# Substitutions in a minibinder against a YbjN domain-containing protein

The target is a YbjN domain-containing protein from *Mycobacterium gordonae*.

Target sequence: MTREDAVRLAQAALRAHGLPNSPGLNAQNYGGFDGWDGPVVFEYDPVRQMLTVLALCYRFRKPPRPGVIAGFQEEERRGTDTGGGAVEFRSDSGGLFLTRSYRHKTDPRRFVEETDELMRAARYWADEVLPNVADRVFGHDH

Starting binder sequence: SKEEYFNKIEKLLDEAEKSSDLKEAISLLRRAAIMLQRFFPDFGDGHEDAPEGFASISTLDEAKEKLSELKELLDKVRRQ

Backbone model:
């Protein structure tokens, strides 16, 4: 999809979340909002012509111990609902996300619904999956 | 809802307070801390993220000290 297509999708999602006057993406091709179900980032890659939605589960301030990321990936393999997304850790931000990528023209209403599904799933992963993984990986610290 | 989220955190802290099992109390505190950290990115200090934290807690008295800290943070967030 073009940058203009990605801007329209980002604007539709931002408008649905109470930000009707947003440009959608900034000059660095990022957008986002912090909703009740957690922060969401829109990232446009002009080389791949791809919009990615990143719903934050947790932001690490230091590099996480390998067991947490592996445990998240294992839970994804077990089929826990990702809201149509995939588990992704971004080492540059320390963010553990559920991500969904869009390469083709997408209906704005469907995009907003899928963004909301991703956000709800990321909330569940933050509130339920992450603590259970942490207990499994670190529960022997005592 | 926001209120239901805060009520869930409070319930976790109440259960941790009542627990006589250190491992259970730490598990409940960790879960509450992960939920709270969304509102306070600087939660704890700069040394440990909530999923990996609580390694220094070795007694129920130490867990109760952490519990009190988390209750204060919850109250602060609810006043915003």
């Amino acid at each position: 999809m073009t940058r203009e297509d990605a801007v329209r999708l980002a604007q539709a999602a931002l408008r649905a979340h109470g930000l009707p006057n947003s440009p959608g993406l900034n000059a660095q091709n990022y957008g986002g909002f912090d909703g009740w179900d957690g922060p969401v980032v829109f990232e446009y890659d002009p080389v791949r012509q791809m919009l990615t939605v990143l719903a934050l589960c947790y932001r690490f301030r230091k590099p996480p111990r390998p067991g947490v990321i592996a445990g998240f990936q294992e839970e994804e393999r077990r089929g826990t609902d990702t809201g149509g997304g995939a588990v992704e850790f971004r080492s540059d931000s320390g963010g553990l996300f559920l991500t969904r990528s869009y390469r083709h023209k997408t209906d704005p209403r469907r995009f907003v619904e899928e963004t909301d599904e991703l956000m709800r799933a990321a909330r569940y992963w933050a509130d339920e999956v992450l603590p259970n993984v942490a207990d499994r990986v670190f529960g022997h610290d005592h | 809802s926001k209120e239901e989220y805060f009520n869930k955190i409070e319930k976790l802290l109440d259960e941790a307070e009542k627990s006589s099992d250190l491992k259970e109390a730490i598990s409940l505190l960790r879960r509450a801390a992960i939920m709270l950290q969304r509102f306070f990115p600087d939660f704890g200090d700069g040394h440990e993220d909530a999923p990996e934290g609580f390694a220094s807690i070795s007694t129920l008295d130490e867990a109760k000290e952490k519990l009190s800290e988390l209750k204060e943070l919850l109250d602060k967030v609810r006043r915003q």

Every structure and every effect on binding described here is a computational prediction rather than a measurement.

## Tyr5→Pro, Asp42→Asn, Asp49→Glu

Compared with the starting design, Tyr5→Pro with Asp42→Asn and Asp49→Glu is computed to be negative for binding. In helix 1, Tyr5 lies against the target's Trp36, Arg123 and Asp127; proline, a poor helix former, loses all three. In the loop after helix 2, Asp49 grips the backbone of target Arg61 and Lys62, which the longer glutamate fails to do. Asn42 gives up only a faint contact. Either larger loss could be responsible, and the starting design remains the incumbent.

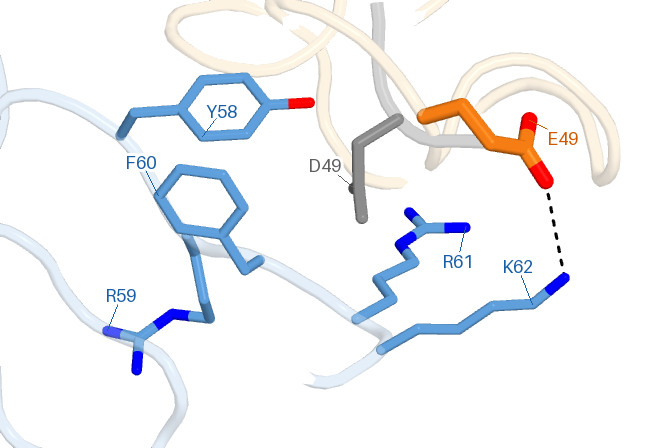
Asp49→Glu beside target Tyr58, Arg61 and Lys62, with the old side chain gray, the new one orange and target residues blue. Each close-up shows one of several predicted models, with close polar atoms joined by dashes; a bond that most other predictions lack is treated as absent in the text.

## Lys2→Ala, Lys8→Tyr, Phe39→Arg

Lys2→Ala, Lys8→Tyr and Phe39→Arg give essentially no change in predicted binding. In helix 1, Ala2 still meets target Trp36, but Tyr8 forfeits a salt bridge to target Glu128. In helix 2, Arg39 stays against that tryptophan and adds a bridge to target Asp34. Gain and loss may cancel, and the incumbent stays.

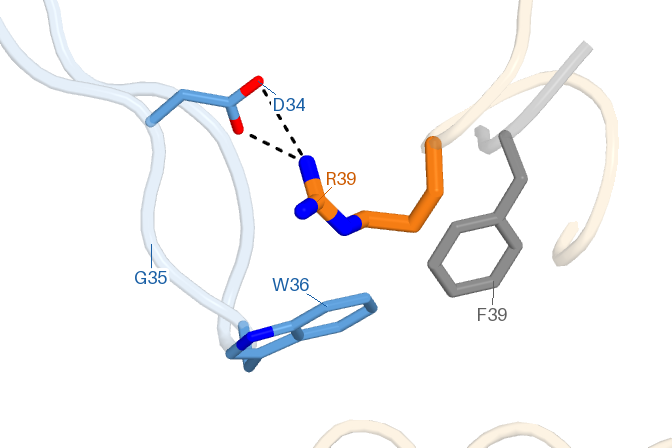
Phe39→Arg near target Asp34, Gly35 and Trp36.

## Gln37→Asn, Phe39→Lys, Gly44→Met

For the Gln37→Asn, Phe39→Lys, Gly44→Met mutant, predicted binding strength grows. Lys39 keeps phenylalanine's contact with target Trp36 while adding a salt bridge to the target's Asp34 and hydrogen bonds to its Gly35 and Gly38 backbone. An amine on a flexible stalk plausibly suits this acidic loop. Asn37 in helix 2 still rests on target Tyr58, here without glutamine's hydrogen bond, and loop residue Met44 brushes target Arg61. Their effects cannot be separated, and all three carry forward.

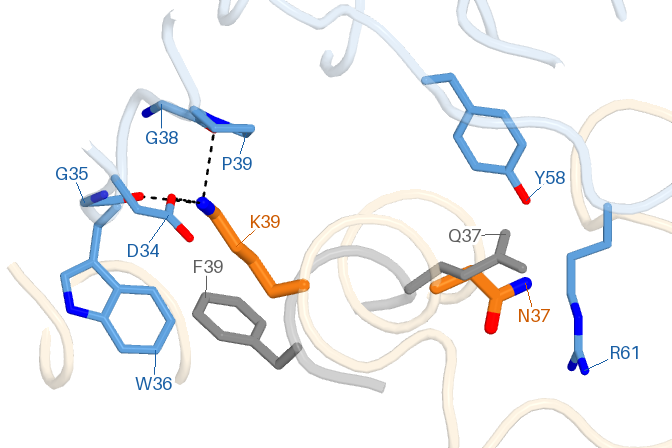
Phe39→Lys and Gln37→Asn with target Asp34, Gly35, Trp36, Gly38 and Tyr58.

## Lys23→Glu

Against the incumbent, Lys23→Glu is computed to be positive for binding. This helix 2 lysine leans on target His140, whereas glutamate has no lasting partner. Elsewhere, binder Asp49 regains a salt bridge to target Arg61, but the local contacts do not explain the improvement. Glu23 is kept.

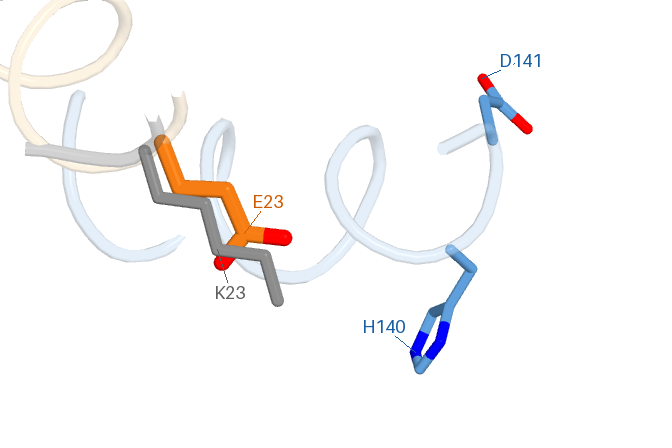
Lys23→Glu near target His140 and Asp141.

## Met44→Gln, Glu48→Leu, Ala50→Ile

Met44→Gln, Glu48→Leu and Ala50→Ile make a much worse predicted binder. In the loop, Gln44 settles against target Arg61 while Leu48 loses touch with it. In helix 3, Ala50's backbone hydrogen bond to target Tyr58 disappears, as does neighbouring Asp49's salt bridge. Branched isoleucine may fit poorly here, though it is not tested alone. The mutant is dropped.

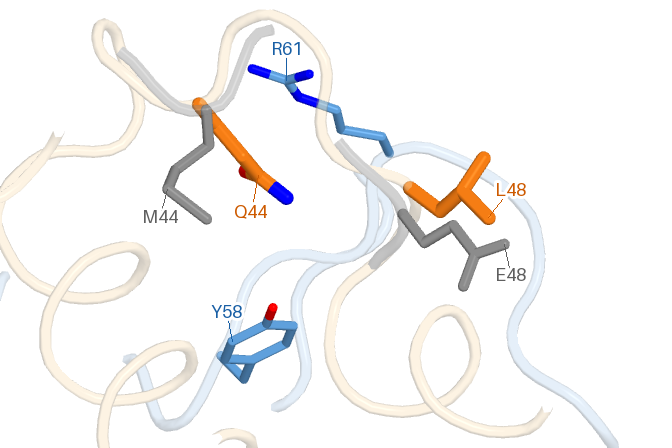
Met44→Gln and Glu48→Leu with target Tyr58 and Arg61.

## Arg30→Tyr, Arg31→Tyr, Lys39→Tyr

With Arg30→Tyr, Arg31→Tyr and Lys39→Tyr, expected binding strength shrinks sharply. The original helix 2 residues form salt bridges with target Asp135, Glu128 and Asp34, respectively. The mutant cannot be placed reliably on the target, so its contacts are unknown. Removing three positive charges from opposite an acidic surface is a likely cause, and the incumbent stands.

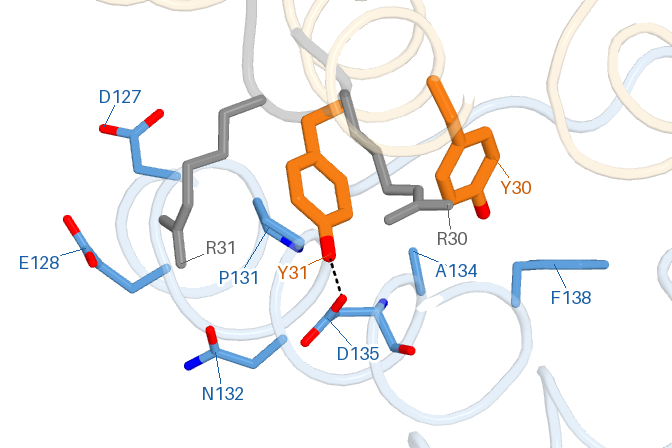
Arg31→Tyr and Arg30→Tyr with target Asp127, Glu128, Pro131 and Asp135.

## Phe40→Ile, Asp49→Trp, Pro51→Met

Relative to the incumbent, Phe40→Ile, Asp49→Trp and Pro51→Met are computed to be strongly negative for binding. Loop position 40 trades packing against target Trp36 for a backbone hydrogen bond to target Arg61, and Trp49 loses all of aspartate's contacts. Met51 in helix 3 leaves target Leu130 but reaches target Phe72, Ala134 and Phe138. The added hydrophobic contact apparently cannot repay the losses, and nothing is kept.

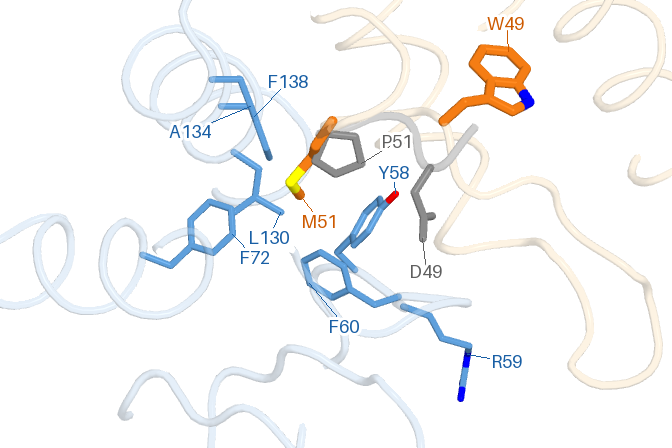
Pro51→Met and Asp49→Trp with target Tyr58, Phe60, Phe72 and Phe138.

## Phe40→Met, Asp49→Glu, Glu52→Ala

Phe40→Met, Asp49→Glu and Glu52→Ala yield a far worse binder in prediction. Met40 shifts from target Trp36 to target Arg61. Glu49 touches the target's Phe60 but loses the bonds to its Arg61 and Lys62, suggesting that charge cannot substitute for the proper reach. Ala52 in helix 3 retains contact with target Arg65 and Phe138. The incumbent is unchanged.

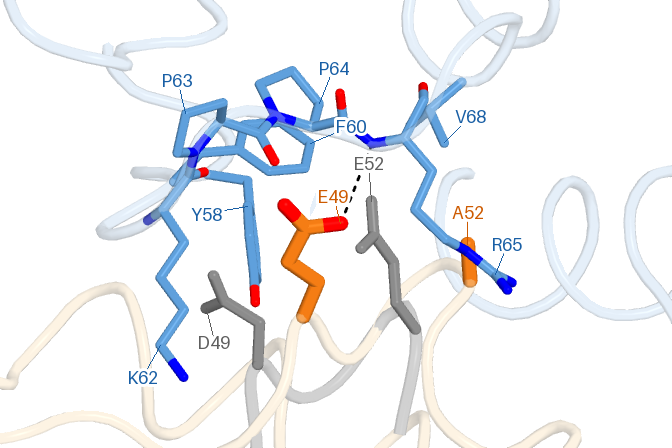
Asp49→Glu and Glu52→Ala with target Phe60, Lys62 and Arg65.

## Gly53→Ala, Thr59→Ser, Leu74→Tyr

For Gly53→Ala, Thr59→Ser and Leu74→Tyr together, modelled binding strength grows. These sites, in helix 3, the following loop and helix 4, make no steady contact with the target before or after. Binder Gly46 gains a backbone hydrogen bond to target Arg61, while Glu52 stops resting on target Arg65. Alanine might steady its short helix, but the contacts offer no clear explanation. This mutant becomes the incumbent.

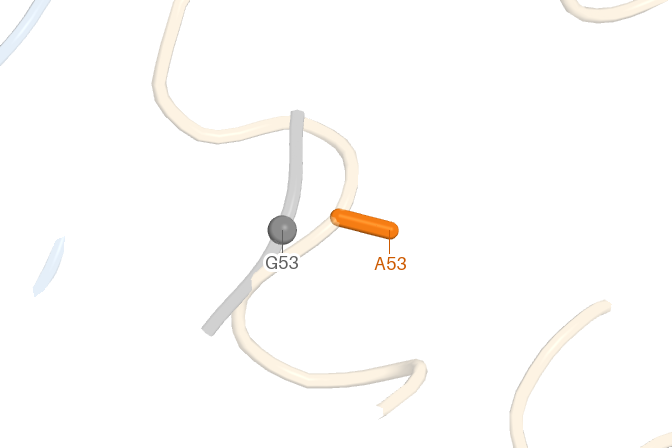
Gly53→Ala, with no target residue close enough to draw.

## His47→Arg, Lys64→Arg, Val77→Ala

Set against the incumbent, His47→Arg, Lys64→Arg and Val77→Ala are computed to be about flat for binding. Loop residue His47 only grazes target Arg61 and Lys62, and arginine finds no stable partner. The other two sites, in helix 4, stay off the interface. None is adopted.

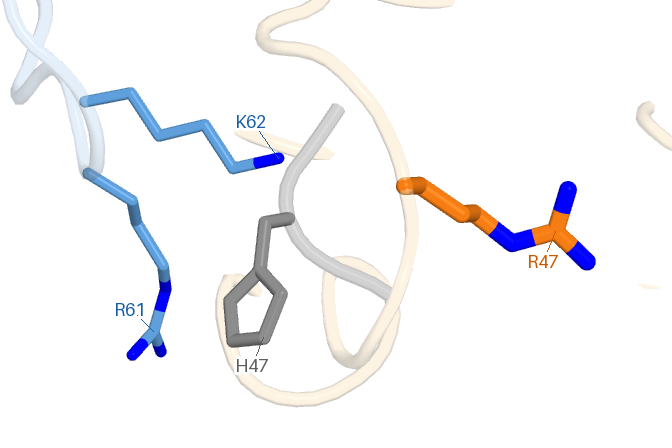
His47→Arg near target Arg61 and Lys62.

## Lys71→Tyr

Lys71→Tyr brings no appreciable change in predicted binding. Neither side chain engages the target from this helix 4 site, which probably explains the tolerance. Lys71 stays.

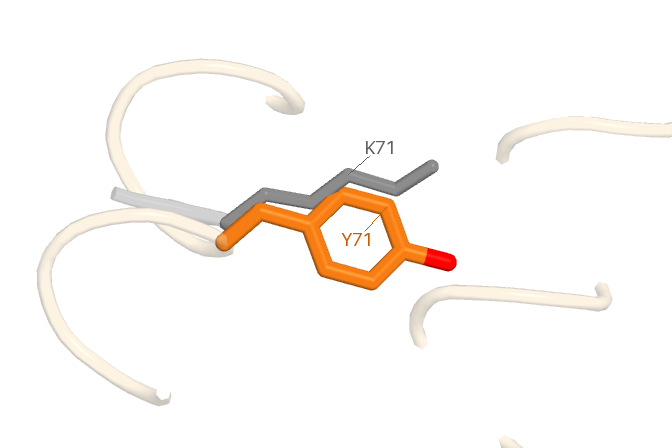
Lys71→Tyr, with no target residue near enough to show.

## Arg30→His, Pro51→Ile, Ser58→Lys

For the Arg30→His, Pro51→Ile, Ser58→Lys mutant, predicted binding strength falls steeply. Arg30 pairs with target Asp135, Pro51 nestles among target Tyr58, Phe60 and Leu130, and loop residue Ser58 skims target His142. No trustworthy arrangement emerges for the mutant. Short, mostly neutral histidine probably cannot keep the salt bridge, and isoleucine may disturb proline's fit. All three are discarded.

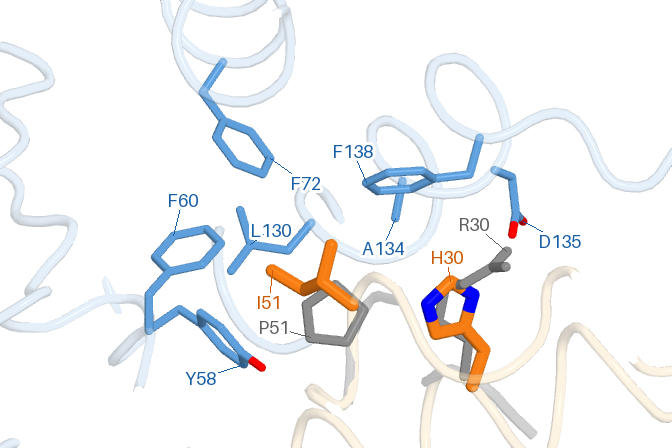
Pro51→Ile and Arg30→His with target Tyr58, Phe60, Leu130 and Asp135.

## Arg38→Lys

Compared with the incumbent, Arg38→Lys is computed to be strongly negative for binding. From helix 2, arginine hydrogen-bonds to the backbone of target Asp37, Gly38, Leu56 and Cys57; of these bonds, lysine keeps only the one to Leu56. Since charge is conserved, the loss points to arginine's broad guanidinium group, which can donate hydrogen bonds in several directions across one plane. Arg38 stays.

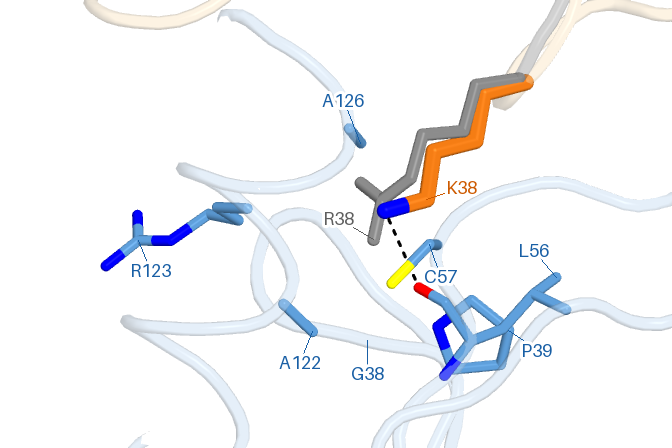
Arg38→Lys with target Gly38, Leu56, Cys57 and Ala126.

## Arg31→Asp, Arg38→Gln, Gly46→Ser

Arg31→Asp, Arg38→Gln and Gly46→Ser produce a much worse predicted binder, with no dependable placement on the target. Arg31 normally bonds to target Asp127, Glu128 and Asn132, an acidic patch likely to repel aspartate. Glutamine probably cannot reproduce Arg38's network, and serine may alter the loop where Gly46 meets target Arg61. The incumbent holds.

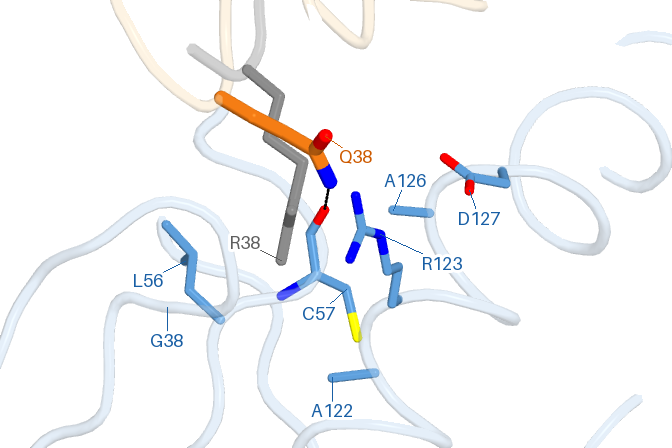
Arg38→Gln with target Gly38, Leu56, Cys57 and Asp127.

## Tyr5→Phe, Phe40→Ala, Asp49→Asn

With Tyr5→Phe, Phe40→Ala and Asp49→Asn, expected binding strength shrinks greatly. Phe5 keeps target Trp36 but loses target Arg123, and Ala40 no longer reaches that tryptophan. Asn49 preserves the hydrogen bonds to the backbone of target Arg61 and Lys62, though it packs less extensively. Binder Arg38 also loses part of its network, so the damage may have several sources. The mutant is set aside.

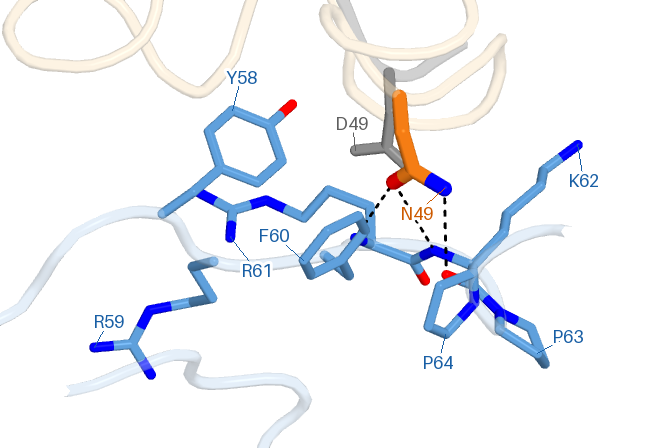
Asp49→Asn with target Tyr58, Phe60, Arg61 and Lys62.

## Tyr5→His

Against the incumbent, Tyr5→His is computed to be negative for binding. Histidine still meets target Trp36 but not target Arg123. Because phenylalanine loses the same contact, tyrosine's full length, hydroxyl included, may be needed to span both. Tyr5 stays.

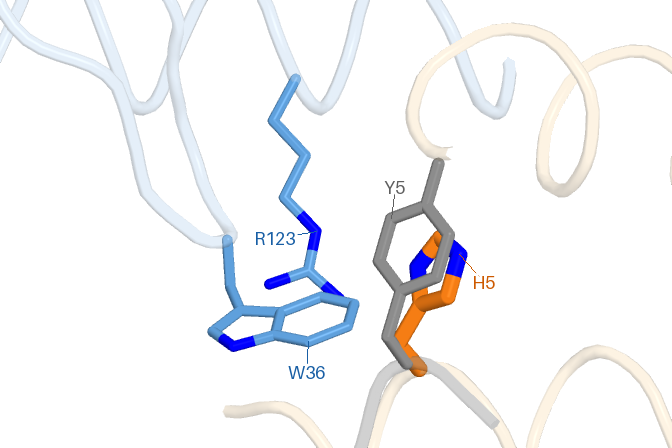
Tyr5→His with target Trp36 and Arg123.

## The final design and what the target wants

The best design carries Lys23→Glu, Gln37→Asn, Phe39→Lys, Gly44→Met, Gly53→Ala, Thr59→Ser and Leu74→Tyr. It is predicted to bind far better than the start, with a confidently modelled interface.

Final binder sequence: SKEEYFNKIEKLLDEAEKSSDLEEAISLLRRAAIMLNRKFPDFMDGHEDAPEAFASISSLDEAKEKLSELKELYDKVRRQ

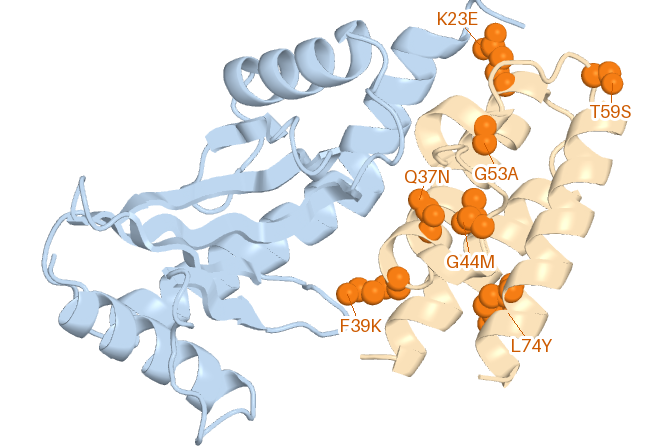
The final complex, with the target pale blue, the binder pale orange and side chains that differ from the start as orange spheres.

The predictions favor a positively charged face on helix 2. The clearest case is arginine at 38, bonding to the target's backbone. Evidence from combined substitutions also supports Arg30, Arg31 and Lys39 opposite target Asp135, Glu128 and Asp34. Positive charge is not favored everywhere, however: at peripheral position 23, glutamate does better than lysine.

Around that helix, the predictions favor Tyr5 and probably Phe40 against target Trp36, a short aspartate at 49 for the backbone of target Arg61 and Lys62, and compact Ala50 and Pro51 beside target Tyr58. Of these, only position 5 is tested alone.

They disfavor stripping helix 2 of its arginines, lengthening residue 49, and giving up well-placed hydrogen bonds for hydrophobic bulk. Even a substitution that preserves charge can be costly where the target appears to select for side-chain shape.